# Side-chain changes at a nanobody–thioredoxin interface

The target was a thioredoxin from Alphaproteobacteria: MKKIFIIIFTLISFNSFAVDKSTTFNNEIFEKAQLDGKIVVINSWNETCTTCKAQIKILNQAEKDFEDILFLSFEQEKHKTIAKQLGIDYWTTIVIYQNNKEVYRSIGQMNKDKIYSAIKSL

The starting binder was a nanobody (VHH): QLQLVESGGGLVQAGGSMRLSCAASGSISNYIMGWHRQAPGKQRELVAAIWKRGTLYDDSVKGRFTISRDNTKNTVYLQMNSLKVEDTAVYYCARDDFSGSIVKSYWGQGTQVTVSS

A model of the two together, with the target as the first chain:
């Protein structure tokens, strides 16, 4: 039981300690990003998926590298309504939206360079 | 039915080394294979993955652990060096299948690694 959380604040940056992975997608955030013309990267995952966890590590780095891009994620088995809304049938799906349009979709992609190229080509 | 059997775990002193094996009853060459671990009271986490074109490691093990495979023996390995007490966990081997319209992960039973100070 290691729920006691060490709060060490120098320059407080709330890192991802709270859960191993969380769902950050919601319709309000997504719709506002679309209205604002932001590029949105969305991934679907499940806790028991090697490919999913590998993708999360890649996308966490991409989030640091591409500051103007909104990254959202969801646990598919717990959020089937989100999956249906986005037309996502598989865990490990990455979709990218630009200008209210889906411009990229992949399933099972683990190649960092291909993921980065998809983002950069936008 | 794919079977994955981990072996090689046990007790080791901090700073030591250990090699885990995962024997698969079927092919591994065209699949994503992973080593995961679960420490007491914690969620299972990815340690390392290997596929046809590459490998990936968790930051906590980078430089200390090496994933490899022998496709002719359908076996995946995890070489663990410079072991720390915080590496204590049950280690699981996994294979991800993308067959049909579903993703299915196969898991081994796990092997205990205990690192003593």
């Amino acid at each position: 039981m290691k729920k006691i959380f060490i709060i060490i604040f120098t320059l407080i940056s709330f890192n991802s300690f709270a859960v191993d992975k969380s769902t950050t997608f919601n319709n309000e955030i997504f719709e506002k990003a679309q209205l604002d013309g932001k590029i949105v990267v969305i991934n679907s995952w499940n806790e028991t998926c090697t490919t999913c966890k590998a993708q999360i590590k890649i996308l966490n780095q991409a989030e640091k590298d591409f500051e103007d891009i909104l990254f959202l994620s969801f646990e598919q088995e717990k959020h089937k309504t989100i999956a249906k809304q986005l037309g996502i049938d598989y865990w490990t799906t990455i979709v990218i939206y630009q200008n209210n349009k889906e411009v990229y979709r992949s399933i099972g992609q683990m190649n960092k360079d291909k993921i980065y190229s998809a983002i950069k080509s936008l | 039915q794919l079977q994955l059997v981990e072996s090689g775990g046990g007790l080791v002193q901090a700073g030591g080394s250990m090699r885990l094996s995962c024997a698969a009853s079927g092919s591994i060459s065209n699949y994503i294979m992973g080593w995961h671990r679960q420490a007491p009271g914690k969620q299972r986490e990815l340690v390392a993955a290997i596929w046809k074109r590459g490998t990936l490691y968790d930051d906590s093990v980078k430089g200390r652990f090496t994933i490899s495979r022998d496709n002719t023996k359908n076996t995946v390995y995890l070489q663990m060096n410079s072991l720390k007490v915080e590496d204590t966990a049950v280690y699981y081997c996994a294979r991800d299948d993308f067959s049909g319209s579903i993703v299915k992960s196969y898991w081994g039973q796990g092997t205990q690694v205990t690192v003593s100070s």

The site centred on the target's helical Thr50 and Thr51. Target Lys53, Ala54 and Lys57 continued the helical surface, loops contributed Thr48, Tyr90, Trp91, Gly108 and Met110, and strands added Thr92 and Ile107. Residues were numbered sequentially along each chain, without an antibody scheme. All structures and binding effects were computed and would need confirming by experiment.

## 1. Asp96Glu

Asp96, in the binder's CDR3, hydrogen-bonded to the backbone of target Thr50 and Thr51 and to the Thr51 side chain. Given Asp96Glu, predicted binding dropped. No reliable pose emerged, but since the charge was conserved, the extra methylene probably misplaced the carboxylate.

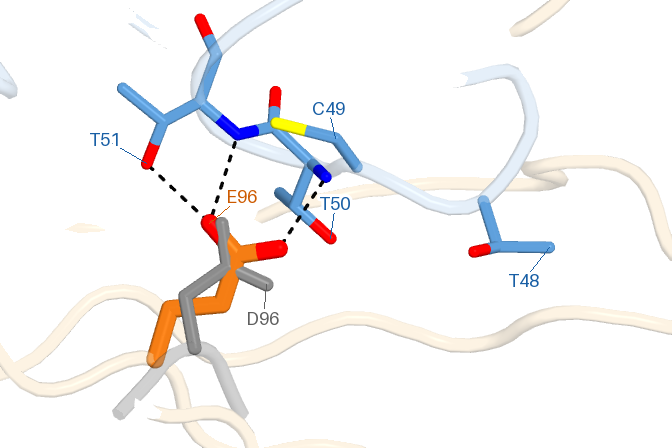
Asp96Glu beside target Thr48 to Thr51, with the old side chain gray, the new one orange and target residues blue. Dashes in these pictures mark polar contacts in a single prediction; the text counts only contacts that most of the models share.

## 2. Asp96Ser

Serine offered the same two target threonines a short, neutral hydroxyl. The change was predicted to be severely detrimental to binding. Its contacts could not be assigned, though serine plausibly lacked the reach and acceptors to replace the carboxylate.

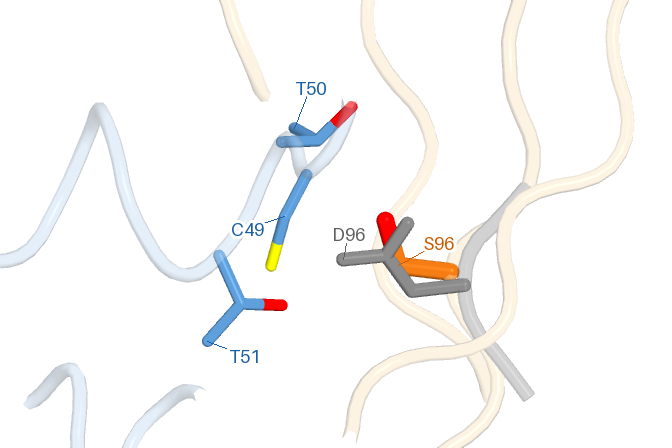
Asp96Ser overlaid on the earlier pose, near target Cys49, Thr50 and Thr51.

## 3. Leu56Ala and Asp96Val

This candidate shortened CDR2 Leu56, which lay against target Ala54 and Ile58, and replaced the hydrogen-bonding Asp96 with valine. Its predicted binding ranked far below that of the running best. The pose was uncertain. Valine's side chain cannot hydrogen-bond, but lost leucine packing may also have mattered.

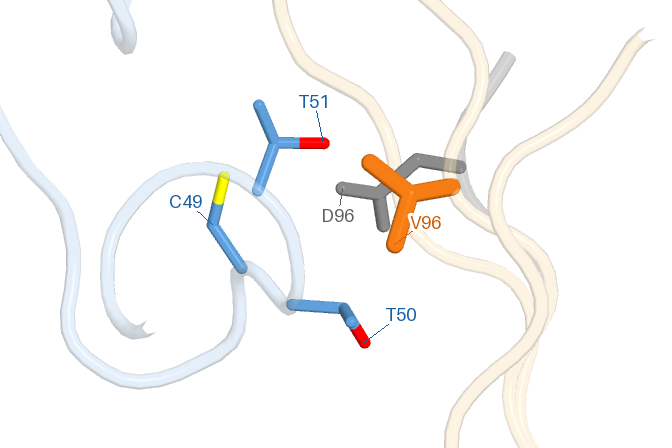
Asp96Val overlaid on the earlier pose, near target Cys49, Thr50 and Thr51.

## 4. Asp96Thr and Ser105Thr

Threonine replaced both Asp96 and Ser105, a CDR3 residue hydrogen-bonded to the backbone of target Thr48. Relative to the running best, the pair made the modelled interaction much weaker. No dependable geometry resulted, and losing the carboxylate could have sufficed to explain the decline.

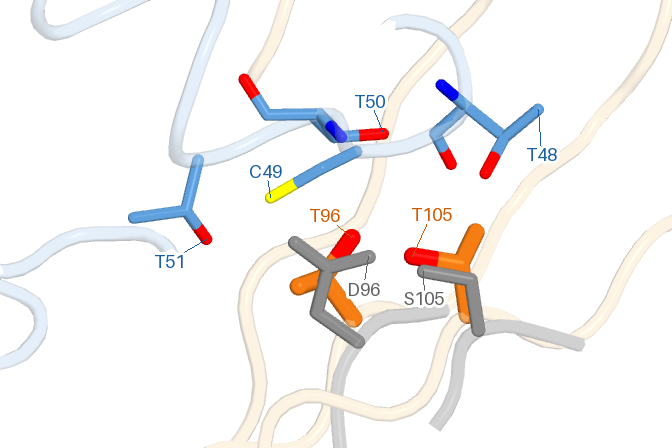
Asp96Thr and Ser105Thr overlaid on the earlier pose, near target Thr48 to Thr51.

## 5. Leu56Trp and Tyr57Glu

In CDR2, tryptophan replaced the leucine touching target Ala54 and Ile58, and glutamate replaced Tyr57, which had no consistent partner. The candidate behaved as a compromised binder in the prediction. Its placement was unresolved; the indole may have crowded the helix, or the new charge unsettled CDR2.

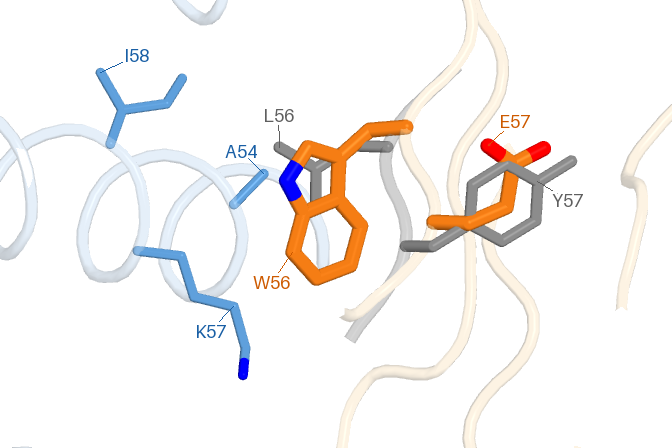
Leu56Trp and Tyr57Glu with target Ala54, Lys57 and Ile58.

## 6. Ala49Leu and Ser105Val

The binder was modified at CDR2 Ala49, which grazed target Thr50 and Met110, and at Ser105, the partner of target Thr48. Its computed affinity fell sharply. No trustworthy pose remained to distinguish crowding by leucine from loss of the serine hydroxyl.

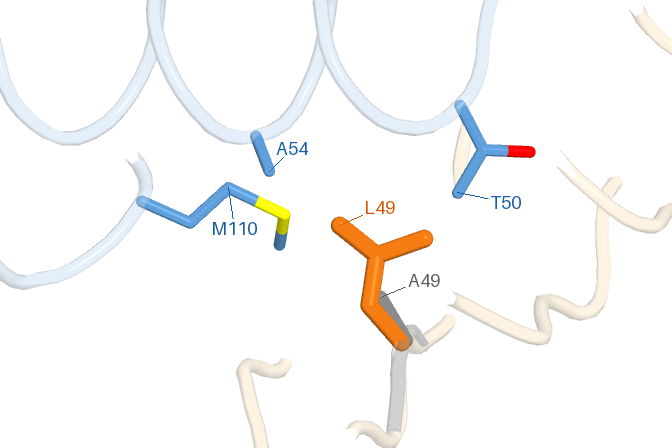
Ala49Leu overlaid on the earlier pose, near target Thr50, Ala54 and Met110.

## 7. Val103Ile and Ser105Leu

CDR3 Val103 rested against target Tyr90 and Trp91, while Ser105 bonded to target Thr48. With isoleucine and leucine in their places, predicted binding dropped. The new contacts were uncertain, although leucine's side chain could not have kept the serine's hydrogen bond.

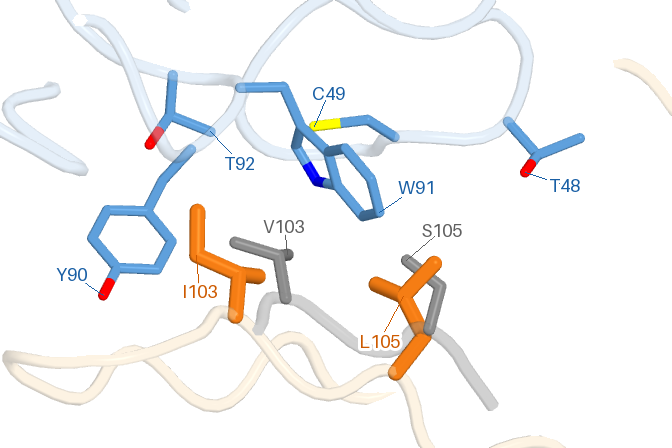
Val103Ile and Ser105Leu with target Thr48, Tyr90 and Trp91.

## 8. Ile32Arg

CDR1 Ile32 nestled against target Thr51 and Met110. Arginine here was predicted to be highly detrimental to binding. The binder could not be placed reliably, perhaps because a long, charged side chain was costly to bury beside methionine.

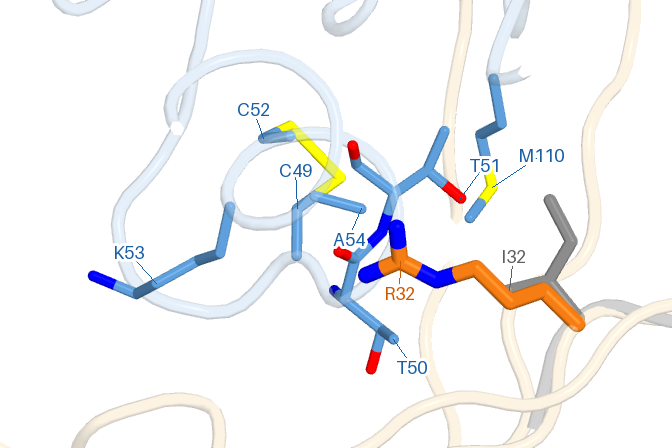
Ile32Arg overlaid on the earlier pose, near target Thr50, Thr51 and Met110.

## 9. Tyr57Trp and Val103Ile

This candidate enlarged Tyr57, which lacked a regular contact, and Val103, which met target Tyr90 and Trp91. Its predicted binding ranked alongside that of the running best, and neither change was kept. Binder Trp57 found no lasting partner, and Ile103 retained only target Trp91. This apparent tolerance implicated Ser105Leu in the seventh candidate's decline.

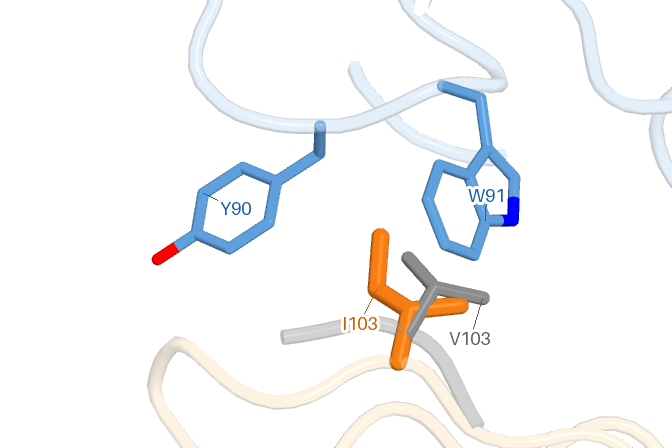
Val103Ile with target Tyr90 and Trp91.

## 10. Asp96Ala and Phe98Tyr

Alanine removed the Asp96 carboxylate, and tyrosine added a hydroxyl to CDR3 Phe98, which contacted target Thr51, Thr92 and Gly108. Together they made the modelled interaction much weaker than that of the running best. The pose was undetermined. Lost hydrogen bonds were a likely cause, leaving the tyrosine's effect unknown.

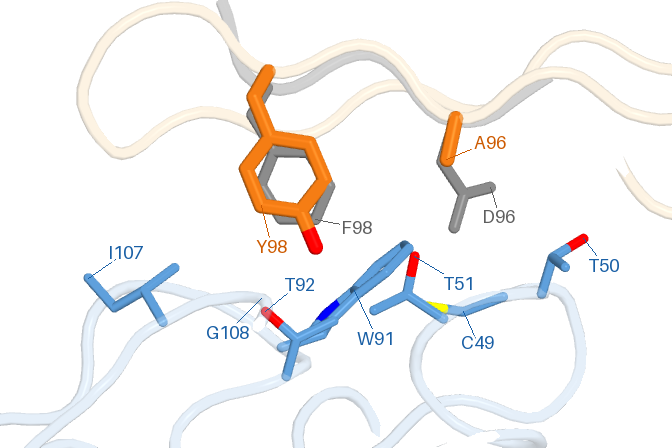
Phe98Tyr and Asp96Ala overlaid on the earlier pose, near target Thr50, Thr51, Thr92 and Gly108.

## 11. Ser101Val

CDR3 Ser101 only brushed target Tyr90. With valine there, the candidate behaved as an improved binder in the prediction and became the running best. Val101 sat against that tyrosine, suggesting that a nonpolar side chain suited the aromatic ring better than a small hydroxyl did.

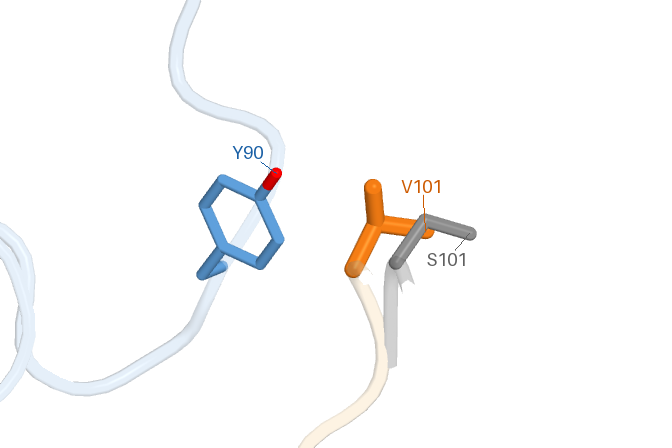
Ser101Val with target Tyr90.

## 12. Ile32Arg

In the binder now carrying Val101, Ile32 touched target Thr50, Thr51 and Met110. Arginine was introduced again, and computed affinity fell steeply. Once more no clear pose emerged, consistent with a patch poorly suited to bulk or charge.

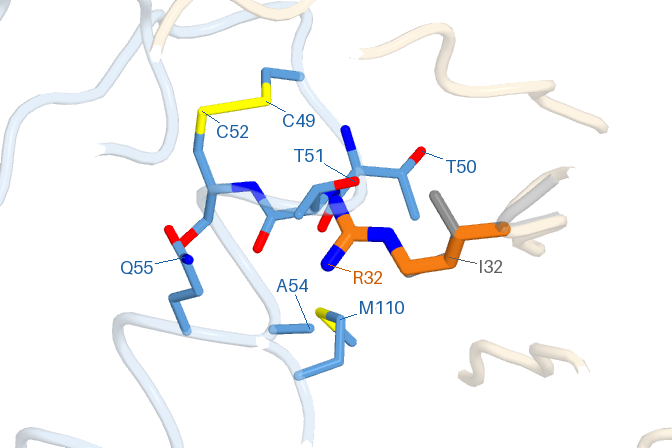
Ile32Arg overlaid on the earlier pose, near target Thr51, Gln55 and Met110.

## 13. Ile102Gly and Ser105Arg

CDR3 Ile102 skimmed target Tyr90, and Ser105 still bonded to the target's Thr48 backbone. Given glycine and arginine respectively, predicted binding dropped greatly. Contacts were unresolved; glycine may have loosened the loop, and arginine was probably too long to reproduce the serine's bond.

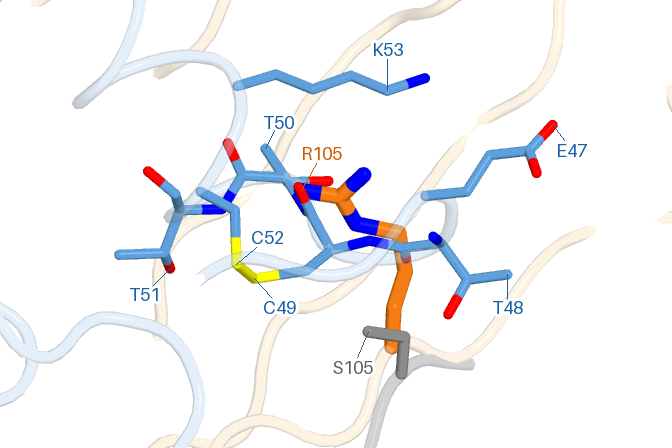
Ser105Arg overlaid on the earlier pose, near target Glu47 to Lys53.

## 14. Ile32Glu and Ile102Pro

Glutamate replaced Ile32 beside target Thr50, Thr51 and Met110, and proline replaced Ile102 at the edge of target Tyr90. The pair was predicted to be strongly detrimental to binding, and gave no credible pose. Negative charge may have suited binder position 32 as poorly as positive charge, although proline could also have distorted CDR3.

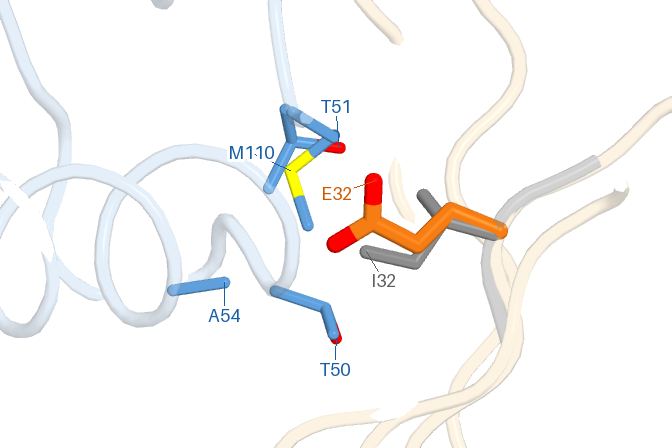
Ile32Glu overlaid on the earlier pose, near target Thr50, Thr51 and Met110.

## 15. Arg53Gln and Phe98Leu

CDR2 Arg53 had no persistent contact, while Phe98 now leaned on target Ile107 and Gly108. With glutamine and leucine, the candidate was predicted to rank above the running best as a binder, and both changes were carried forward.

Binder Gln53 remained unengaged, and Leu98 met target Thr51. Elsewhere in CDR3, Val101 gained a backbone-to-backbone hydrogen bond with target Trp91, Ile102 contacted that tryptophan, and Val103 reached target Cys49. The smaller leucine may have let the loop settle closer, but neither change was tested alone.

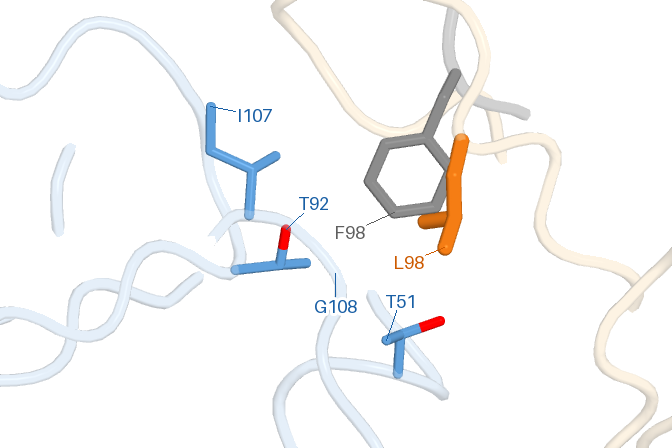
Phe98Leu with target Thr51, Thr92, Ile107 and Gly108.

## 16. Asp58Ser and Val101Phe

CDR2 Asp58 formed a salt bridge with target Lys57, while Val101 touched target Asp89 and Tyr90 besides making its backbone bond. Serine and phenylalanine together made the modelled interaction stronger, and this candidate became the running best.

The pose shifted. Binder Ser58 had no stable contact, and Phe101 only grazed target Tyr90 and Ile107. Binder Trp51 gained packing with target Ala54 and a hydrogen bond to the Met110 backbone, and binder Ile32 regained packing with target Thr50. Framework His36 lost packing with that threonine, as did framework Leu46 with target Ala54 and Lys57. The new side chains' own contacts did not explain the gain, which may have come from the repositioning.

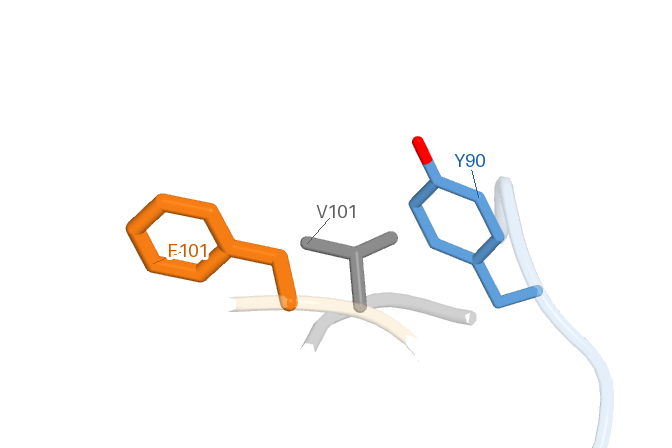
Val101Phe near target Tyr90, with the old binder overlaid on the new pose.

## 17. Trp51Ser and Leu98Trp

Serine replaced CDR2 Trp51, the partner of target Ala54 and Met110, and tryptophan replaced Leu98, now only lightly touching target Ile107. The candidate behaved as a badly compromised binder in the prediction. With no settled pose, removal of one indole and crowding by the other both remained plausible causes.

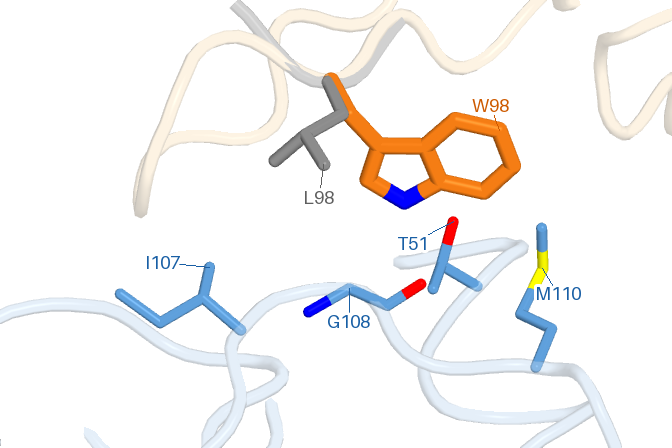
Leu98Trp overlaid on the earlier pose, near target Thr51, Ile107, Gly108 and Met110.

## 18. Gly34Lys and Leu56Tyr

The binder was modified at CDR1 Gly34, in marginal contact with target Thr50, and at Leu56, now lying against target Lys53 and Lys57. Its expected affinity fell markedly, and the running best was retained. The geometry was uncertain, but either larger side chain could have obstructed the target helix.

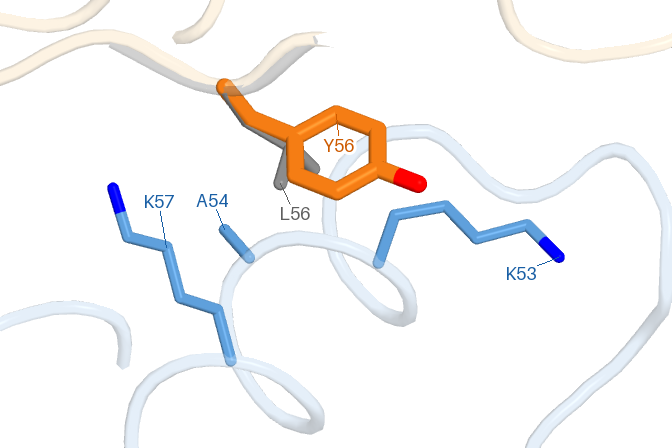
Leu56Tyr overlaid on the earlier pose, near target Lys53, Ala54 and Lys57.

## The final design and the target's preferences

The best design overall was the sixteenth candidate: QLQLVESGGGLVQAGGSMRLSCAASGSISNYIMGWHRQAPGKQRELVAAIWKQGTLYSDSVKGRFTISRDNTKNTVYLQMNSLKVEDTAVYYCARDDLSGFIVKSYWGQGTQVTVSS

It differed from the start by Arg53Gln, Asp58Ser, Phe98Leu and Ser101Phe, ranked far higher in predicted binding, and had a confidently modelled interface.

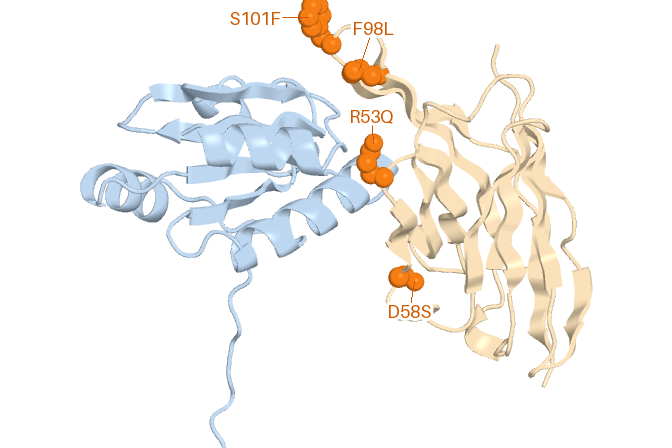
The final complex, with the target pale blue, the binder pale orange and side chains differing from the start as orange spheres.

The predictions favored a precise polar centre with nonpolar packing around it. Binder Asp96 hydrogen-bonded to target Thr51, and binder His36 to target Thr50; even glutamate was a poorer fit at position 96. Binder Ile32 supplied a compact hydrophobic side chain against both threonines and target Met110. Binder Leu46, Trp51 and Leu56 covered the target helix, Gln53 met target Asn111, and Ile102 and Val103 met target Tyr90 and Thr92 respectively.

The predictions also favored a hydrophobic residue at binder position 101, though only valine was tested alone; Gln53, Ser58, Leu98 and Phe101 were supported only in pairs. They argued most directly against replacing Asp96 or placing arginine at position 32. More tentatively, paired changes argued against shrinking Trp51, enlarging binder positions 34, 49, 56 or 98, putting glycine or proline at 102, or replacing Ser105, although its hydrogen bond was not among the final contacts.